Researcher: The target is a DNA-binding domain protein from an unclassified Caudoviricetes virus, with this sequence: MNNEEVISLIKIYIDDHFAGSQSQYAESMNVSPQFVSAVLRNKKSPSKQMMEHIGVEKIVTTSYKSK

The starting binder is this antibody Fv: VH: QVQLQQSGAELVRPGASVTLSCKASGYDLNIRAMHWVKQTPVHGLEWIGTISKLPDKTAYNQKFKGKAILTAGKSSSTAYMELRSLTSEDSAVYYCTGSHDTKRYWGQGTLVTVSA VL: DVVMTQTPLSLPVSLGDQASISCRSSQSLLDSQGETYVHWYLQKPGQSPNLLIYKTSERASGVPDRFSGSGSGTDFTLKISRVEAEDLGVYFCSQLYTGRFTFGGGTKLEIK

This is the structural model for those sequences.
């Protein structure tokens, strides 16, 4: 699952439970509305609580390329 | 295209229970929520509760706790509402409703008539 | 729970009249980003409710421009500039902003 798919699930939850209000969702996740906006614009990763809430986990892989 | 098809009208006796269904097409109940709403001439539209699998929880209007039980089928295509210990106050039209792409879809409604 | 109070309960009109329906919420529905979340529905006889206006002022797809919504905070208005026969029925305001769905009592738009 990529970032855009995760963002889509979060948007669906916000729409279905808060009529699209990012600030009500942010309050429920104990984060700022500005943070939720940044996540939805793909500028920041969701918080741990936000990810756990929709049943996802962030996996980070590191790789190196020669110059 | 989203379609919400509800089960047919029910004529039931006081004290009985009934289960209403809402079959969803083009609406994935694994990721989207379903709301149930009661309509009477006296009280208008009243929210009964919300069933969701993402997260897996059900929320109820306190007025309907113990009266209504919301469940979803294994295939995630059908939502159910059981109404228990029916009285004449439960006679109403019952709707399922969900949103998709800024539009709200409603089932056609199920009339429940509780009569001795 | 948020109480939504609609007025009037009945609104008799002649075709071509302007109509105005009021909805008041028992608490503010204005979020921290300046958006408000009142929706308006029309229920025609024998039908389920159908969305007209979302987020206070946005017309749903296919809704004619004679319908307009306005308001902020606790006071909201639906206006119909020229009533047509297809507009008759019961209008409801609603909110889900608080996570708990509540509805106004309805306004019946009917011919004088």
């Amino acid at each position: 699952m990529n970032n855009e798919e995760v963002i889509s699930l979060i948007k669906i939850y916000i729409d279905d439970h808060f009529a699209g209000s990012q600030s009500q969702y942010a309050e429920s996740m104990n984060v700022s509305p500005q943070f939720v906006s940044a996540v939805l614009r793909n500028k920041k990763s969701p918080s741990k609580q936000m990810m756990e809430h929709i049943g996802v986990e962030k996996i980070v892989t590191t790789s190196y390329k020669s110059k | 295209q989203v379609q919400l098809q509800q089960s047919g009208a029910e004529l039931v006796r006081p004290g009985a229970s009934v289960t209403l269904s809402c079959k969803a097409s083009g609406y994935d109940l694994n990721i989207r929520a379903m709301h149930w709403v009661k309509q009477t001439p006296v009280h208008g539209l009243e929210w009964i509760g919300t069933i969701s699998k993402l997260p897996d929880k059900t929320a109820y209007n306190q007025k309907f706790k113990g009266k209504a039980i919301l469940t979803a089928g294994k295939s995630s295509s059908t939502a159910y509402m059981e109404l228990r210990s029916l009285t004449s106050e439960d006679s109403a039209v019952y709707y399922c409703t969900g949103s998709h792409d800024t539009k709200r879809y409603w089932g056609q409604g199920t009339l429940v008539t509780v009569s001795a | 729970d948020v109480v939504m109070t609609q007025t009037p309960l009945s609104l008799p009109v002649s075709l071509g009249d302007q109509a105005s329906i009021s909805c008041r919420s028992s608490q503010s529905l204005l979020d921290s980003q300046g958006e408000t979340y009142v929706h308006w529905y029309l229920q025609k006889p024998g039908q389920s409710p159908n969305l007209l206006i979302y987020k206070t002022s946005e017309r749903a797809s296919g809704v004619p421009d004679r319908f307009s919504g306005s308001g902020s905070g606790t006071d909201f208005t639906l206006k119909i500039s020229r009533v047509e026969a297809e507009d008759l029925g019961v209008y409801f305001c609603s909110q889900l902003y608080t996570g708990r769905f509540t509805f106004g009592g309805g306004t019946k738009l009917e011919i004088k």

Where do they meet?

Modeller: The structures and outcomes here are computed predictions, so real binding may differ. Numbering runs sequentially along each chain, without an antibody scheme.

The site centres on target D16 and H17, near the end of a helix. Heavy-chain R32 forms a salt bridge with that aspartate, while heavy-chain A33, H35 and S99 hydrogen-bond to it. Heavy-chain I31 and L54 lie against target L9. The light chain covers target H17, the A19–S21 loop and Q24.

Researcher: What does light-chain H39W do?

Modeller: Predicted binding is essentially unchanged. The larger ring in CDR-L1 rests against target A19, which histidine only grazes, but brings no evident benefit. The starting Fv remains the working design.

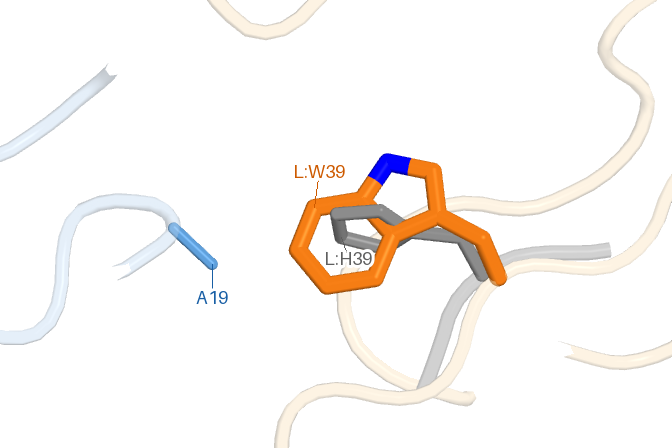
Light-chain H39W beside target A19, with the old side chain gray, the new one orange and the target blue. In every panel, a dashed line is a polar contact in that particular model; the description keeps to bonds found in a majority of the models.

Researcher: And heavy-chain A33I?

Modeller: The modelled interface fares about the same, so alanine stays. Either CDR-H1 residue touches target D16 and H17 and hydrogen-bonds to D16 through its backbone. Heavy-chain H35 and S99 lose their bonds to that aspartate, perhaps offsetting any benefit from the added bulk.

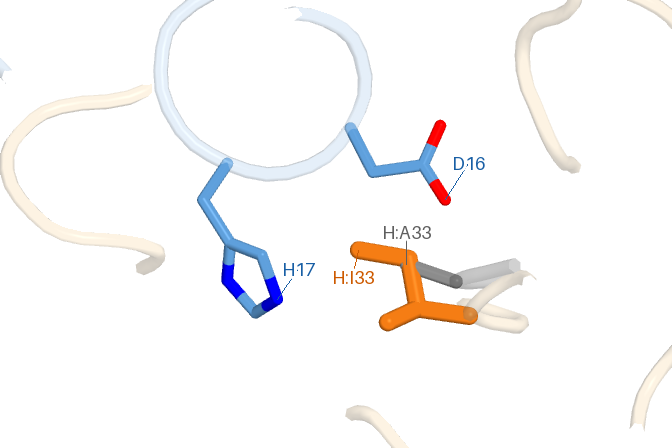
Heavy-chain A33I with target D16 and H17.

Researcher: What about light-chain T98D?

Modeller: It is predicted to improve binding greatly. Threonine in CDR-L3 only brushes target Q24, whereas aspartate hydrogen-bonds to target Y13, lies against F18 and pairs backbone to backbone with H17. Light-chain D31 and Q33 also gain contacts with target S23, suggesting that the whole light chain settles differently. This mutant becomes the working design.

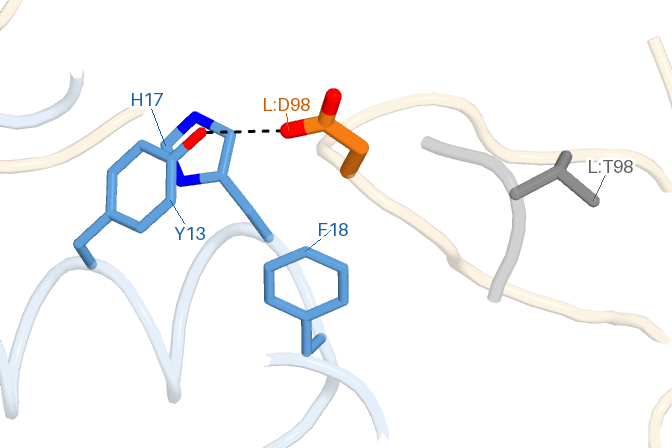
Light-chain T98D with target Y13, H17 and F18, the old binder overlaid on the new pose.

Researcher: What happens with light-chain G99P?

Modeller: The modelled interface deteriorates, so glycine stays. Its backbone hydrogen bond from CDR-L3 to target H17 disappears, plausibly because proline has no amide hydrogen and restricts the loop's shape. Heavy-chain S99 also loses a bond to target D16.

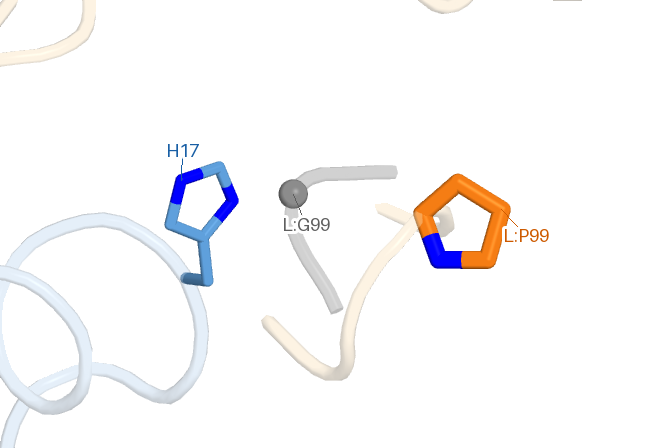
Light-chain G99P with target H17.

Researcher: How about heavy-chain S52F and S99A together?

Modeller: The pair is predicted to improve binding and joins the working design. In CDR-H2, phenylalanine lies against target Y13 and H17, where serine hardly reaches H17. In CDR-H3, alanine gives up serine's hydrogen bonds to target D15 and D16. Aromatic packing may outweigh that loss, though this mutant does not separate the two mutations.

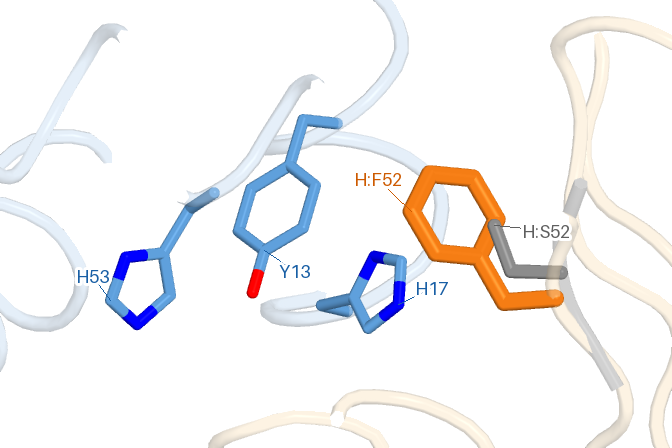
Heavy-chain S52F with target Y13, H17 and H53.

Researcher: And heavy-chain K53D with L54F?

Modeller: The modelled interface deteriorates sharply, and neither CDR-H2 mutation is kept. Aspartate loses lysine's hydrogen bond to the backbone of target I54, probably because it is shorter and cannot donate one. Phenylalanine retains leucine's contacts with target I54 and G55 but loses H53. Either change could be responsible.

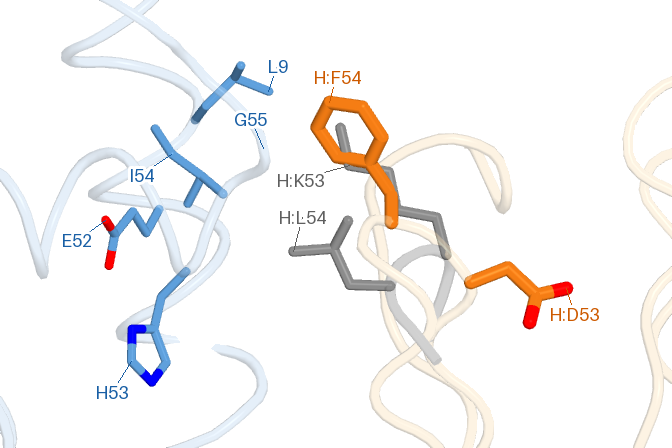
Heavy-chain K53D and L54F with target L9 and E52–G55.

Researcher: What do heavy-chain A33H and light-chain Y97K do?

Modeller: They are predicted to impair binding severely and are dropped. In the working design, the CDR-H1 alanine sits against target D16, while the CDR-L3 tyrosine touches target F18 and Q24 and hydrogen-bonds to E27. The mutant cannot be placed reliably, so its contacts offer no explanation.

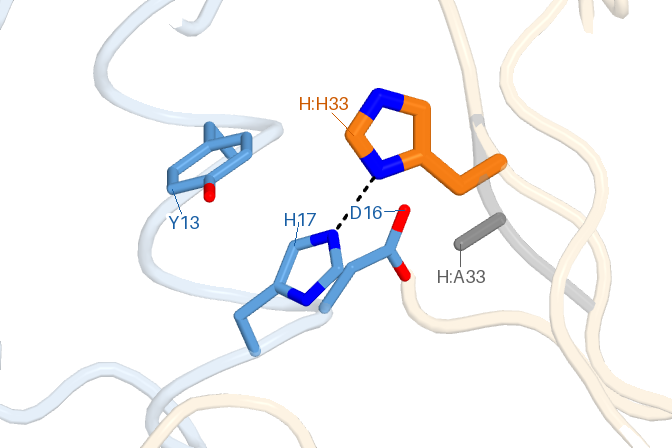
Heavy-chain A33H with target Y13, D16 and H17.

Researcher: What about heavy-chain K57F?

Modeller: This mutation alone is predicted to impair binding greatly, so lysine stays. From CDR-H2, it hydrogen-bonds to target Y13 and touches H53. A phenyl ring cannot supply that bond, a possible cause, although the mutant's pose is too uncertain to tell.

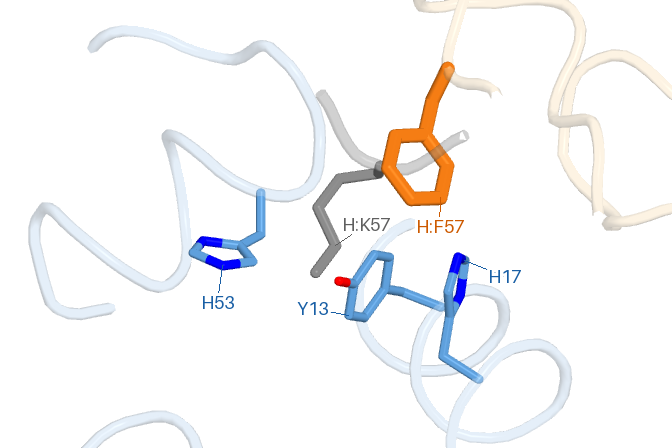
Heavy-chain K57F overlaid on the earlier design's pose, with target Y13, H17 and H53.

Researcher: And light-chain L96T, Y97R and G99L?

Modeller: The modelled interface deteriorates badly, and all are discarded. The original CDR-L3 residues cover target H17–A19 and Q24, with hydrogen bonds to H17 and E27. No dependable arrangement emerges for the mutant, and no single mutation can be blamed.

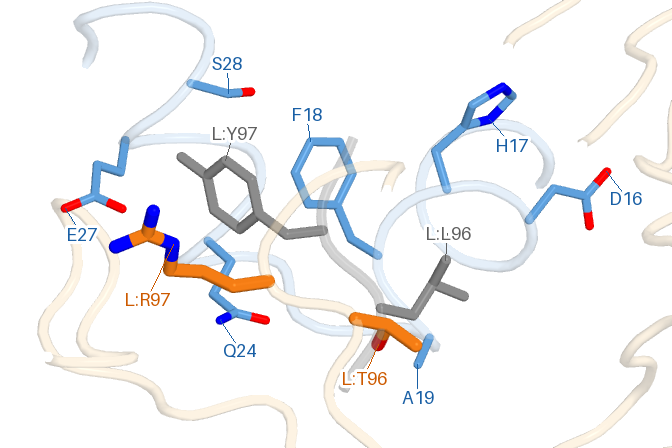
Light-chain L96T and Y97R overlaid on the earlier design's pose, with target D16–A19, Q24, E27 and S28.

Researcher: How does heavy-chain R32H fare with light-chain G99R?

Modeller: The pair is predicted to impair binding heavily and is not kept. Histidine in CDR-H1 still touches target I12 but loses the salt bridge to D16. The new CDR-L3 arginine preserves the backbone bond to target H17. The missing charge pair is a plausible cause, though its effect is not isolated.

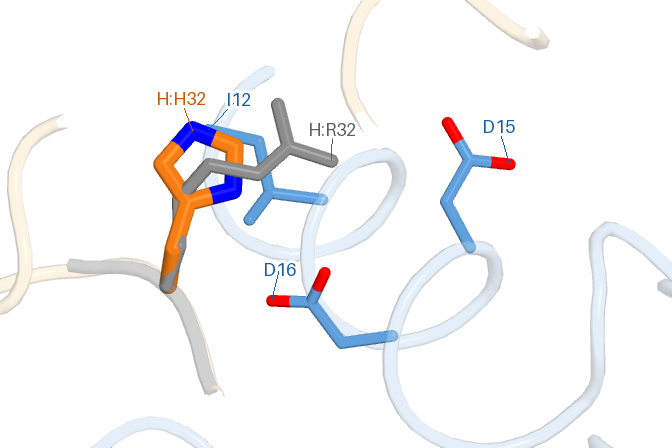
Heavy-chain R32H with target I12, D15 and D16.

Researcher: What about heavy-chain F52Y, P55I and K103N?

Modeller: The modelled interface improves, and all three enter the working design. In CDR-H2, tyrosine keeps the ring contacts with target Y13 and H17 and adds a hydrogen bond to the H53 backbone. Isoleucine meets target H53 and I54, where proline has no stable contact. Heavy-chain position 103, in CDR-H3, makes no lasting contact either way. The added hydroxyl and nonpolar surface may both help, but their shares are unknown.

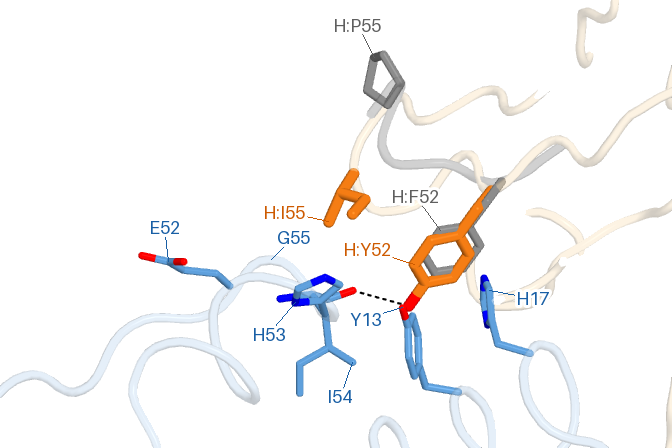
Heavy-chain F52Y and P55I with target Y13, H17 and E52–G55.

Researcher: And light-chain K55H?

Modeller: Predicted binding stays about level, so lysine remains. In CDR-L2, it only skims the target's A19–S21 loop, whereas histidine bonds to the A19 backbone and touches G20. The contacts do not explain why this closer fit brings no gain.

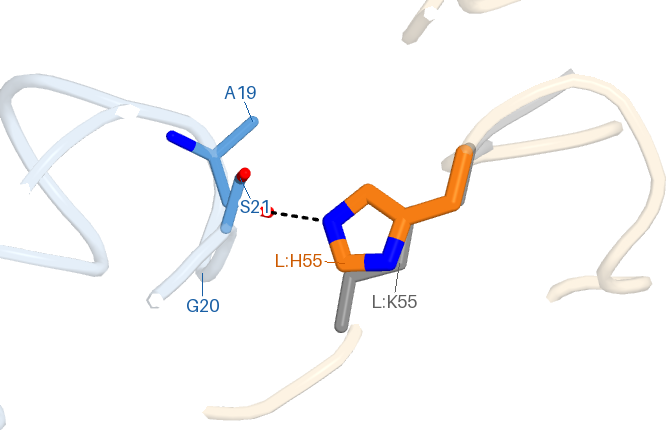
Light-chain K55H with target A19, G20 and S21.

Researcher: What happens with heavy-chain I31L and I55L plus light-chain L29I?

Modeller: The modelled interface deteriorates steeply, and none is kept. Heavy-chain position 31, in CDR-H1, loses target L9, and heavy-chain position 55, in CDR-H2, loses target I54. The CDR-L1 residue stays at the fringe of target Q24. Leucine and isoleucine are isomers, so side-chain branching appears to matter at one or more of these positions.

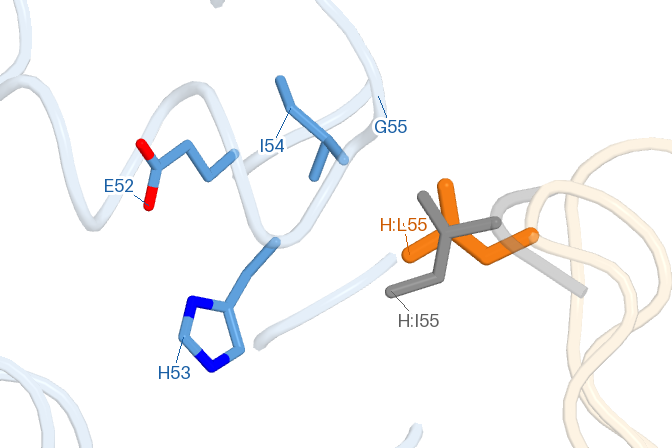
Heavy-chain I55L with target E52–G55.

Researcher: How about heavy-chain I55E with light-chain Q33A and T36S?

Modeller: They are predicted to impair binding greatly and are set aside. Glutamate trades isoleucine's contacts with target H53 and I54 for Y13 and H17, and heavy-chain R32 loses its salt bridge. In CDR-L1, alanine retains little of glutamine's contact with target P33, while neither threonine nor serine steadily engages the target.

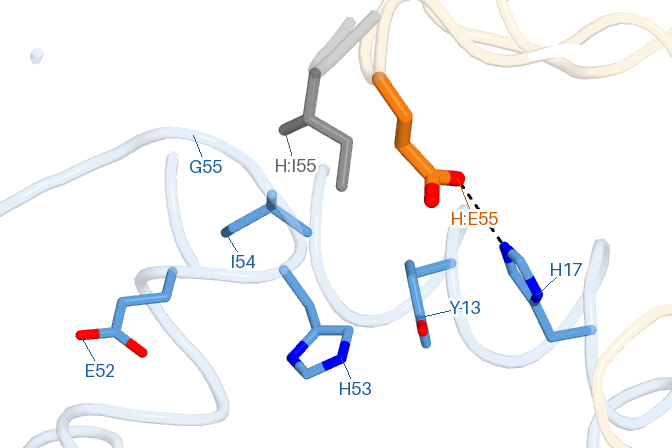
Heavy-chain I55E with target Y13, H17 and E52–G55.

Researcher: And heavy-chain H35R with light-chain D98F?

Modeller: The modelled interface deteriorates severely, leaving the working design unchanged. Arginine in CDR-H1 keeps the bond to the target D16 backbone. Phenylalanine in CDR-L3 still touches target F18 but exchanges the H17 backbone bond for contacts with Q24 and E27. Heavy-chain contacts change too, suggesting a wider shift.

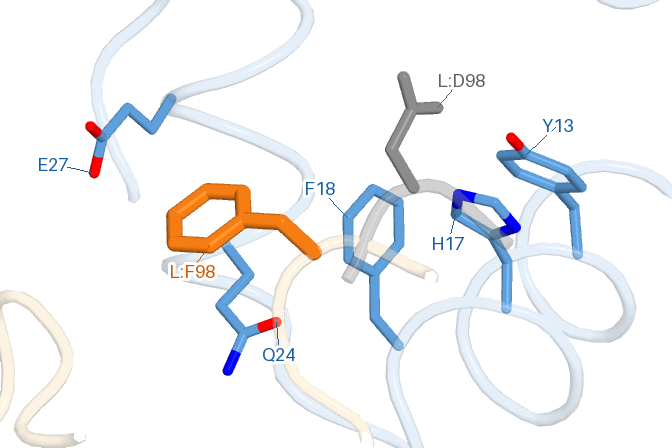
Light-chain D98F with target Y13, H17, F18, Q24 and E27.

Researcher: What does heavy-chain A99S do?

Modeller: It makes little difference to predicted binding, so alanine stays. The restored CDR-H3 serine sits more snugly against target D15 without regaining its earlier hydrogen bonds. This suggests that heavy-chain S52F supplies the gain in the earlier pair.

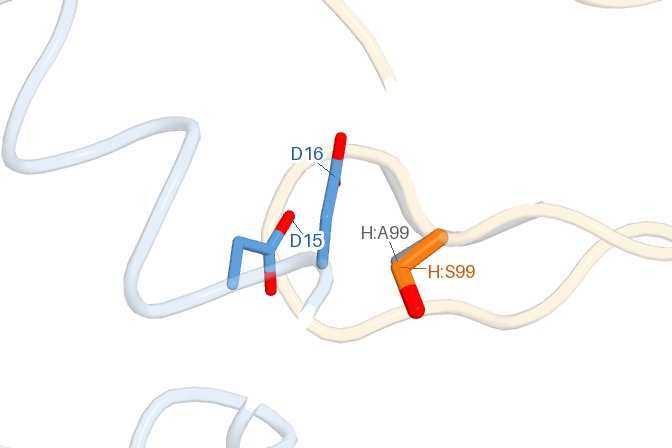
Heavy-chain A99S with target D15 and D16.

Researcher: And heavy-chain I55E together with A99S?

Modeller: This mutant is predicted to impair binding greatly and is dropped. Glutamate again leaves target H53 and I54 for Y13, and heavy-chain R32 again loses its salt bridge. Serine only grazes target D15 and D16 and is neutral alone, which implicates glutamate. Its charge probably suits this patch poorly.

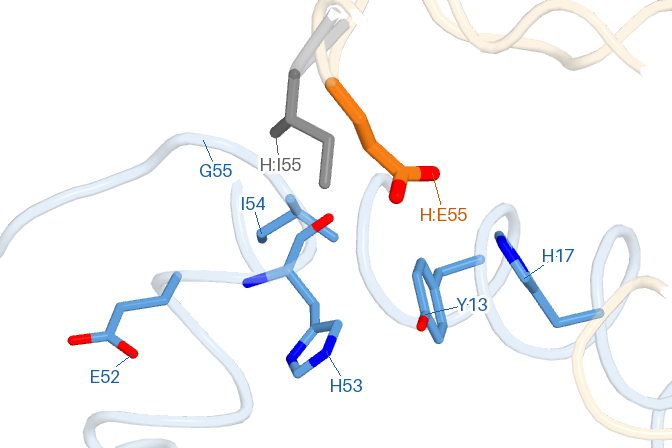
Heavy-chain I55E with target Y13, H17 and E52–G55.

Researcher: What about heavy-chain H35R alone?

Modeller: The modelled interface deteriorates, so histidine stays. Both residues bond to the target D16 backbone, leaving the loss unexplained by contacts. The decline is smaller than with light-chain D98F included, suggesting that mutation adds its own cost.

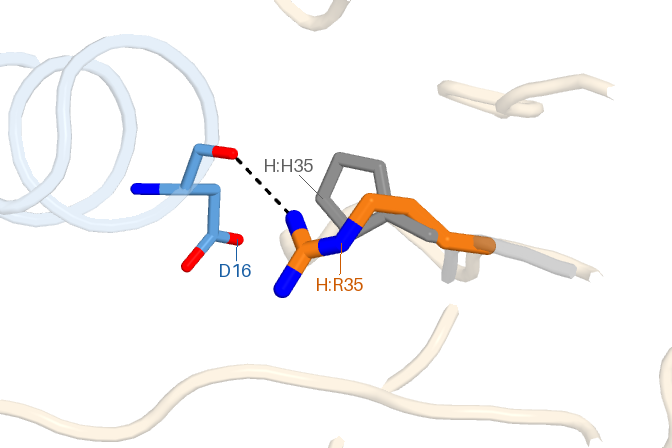
Heavy-chain H35R with target D16.

Researcher: Which design comes out best overall?

Modeller: The one carrying light-chain T98D and heavy-chain S52Y, P55I, S99A and K103N. It is predicted to bind far better than the start, with a confidently modelled interface. Its sequence is: VH: QVQLQQSGAELVRPGASVTLSCKASGYDLNIRAMHWVKQTPVHGLEWIGTIYKLIDKTAYNQKFKGKAILTAGKSSSTAYMELRSLTSEDSAVYYCTGAHDTNRYWGQGTLVTVSA VL: DVVMTQTPLSLPVSLGDQASISCRSSQSLLDSQGETYVHWYLQKPGQSPNLLIYKTSERASGVPDRFSGSGSGTDFTLKISRVEAEDLGVYFCSQLYDGRFTFGGGTKLEIK

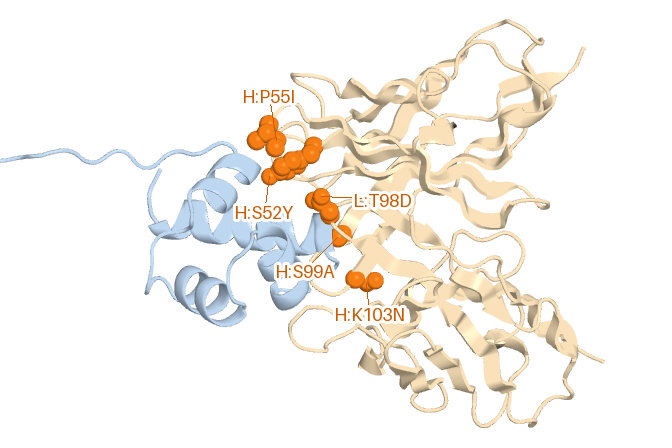
The final complex, with the target pale blue, the binder pale orange and side chains that differ from the start as orange spheres.

Researcher: What does this target want from a binder?

Modeller: The predictions favor gripping the helix end at target D16–F18 with both chains. Positively charged heavy-chain R32 pairs with target D16, supported by hydrogen bonds from heavy-chain A33 and H35. Light-chain D98 and G99 bond to the target H17 backbone, with that aspartate giving the largest gain. Beside them, light-chain L96 and Y97 supply nonpolar and aromatic surface.

Around target Y13, H53 and I54, the predictions favor an aromatic ring at heavy-chain 52, isoleucine at heavy-chain 55 and lysine at heavy-chain 57.

They argue against proline at light-chain 99, phenylalanine at heavy-chain 57, arginine at heavy-chain 35 and glutamate at heavy-chain 55. Less directly, combined mutants caution against losing heavy-chain R32, placing a positive charge at light-chain 97, or swapping isoleucine for leucine at heavy-chain 31 and 55. Extra contact with target A19 and G20 brings no predicted advantage.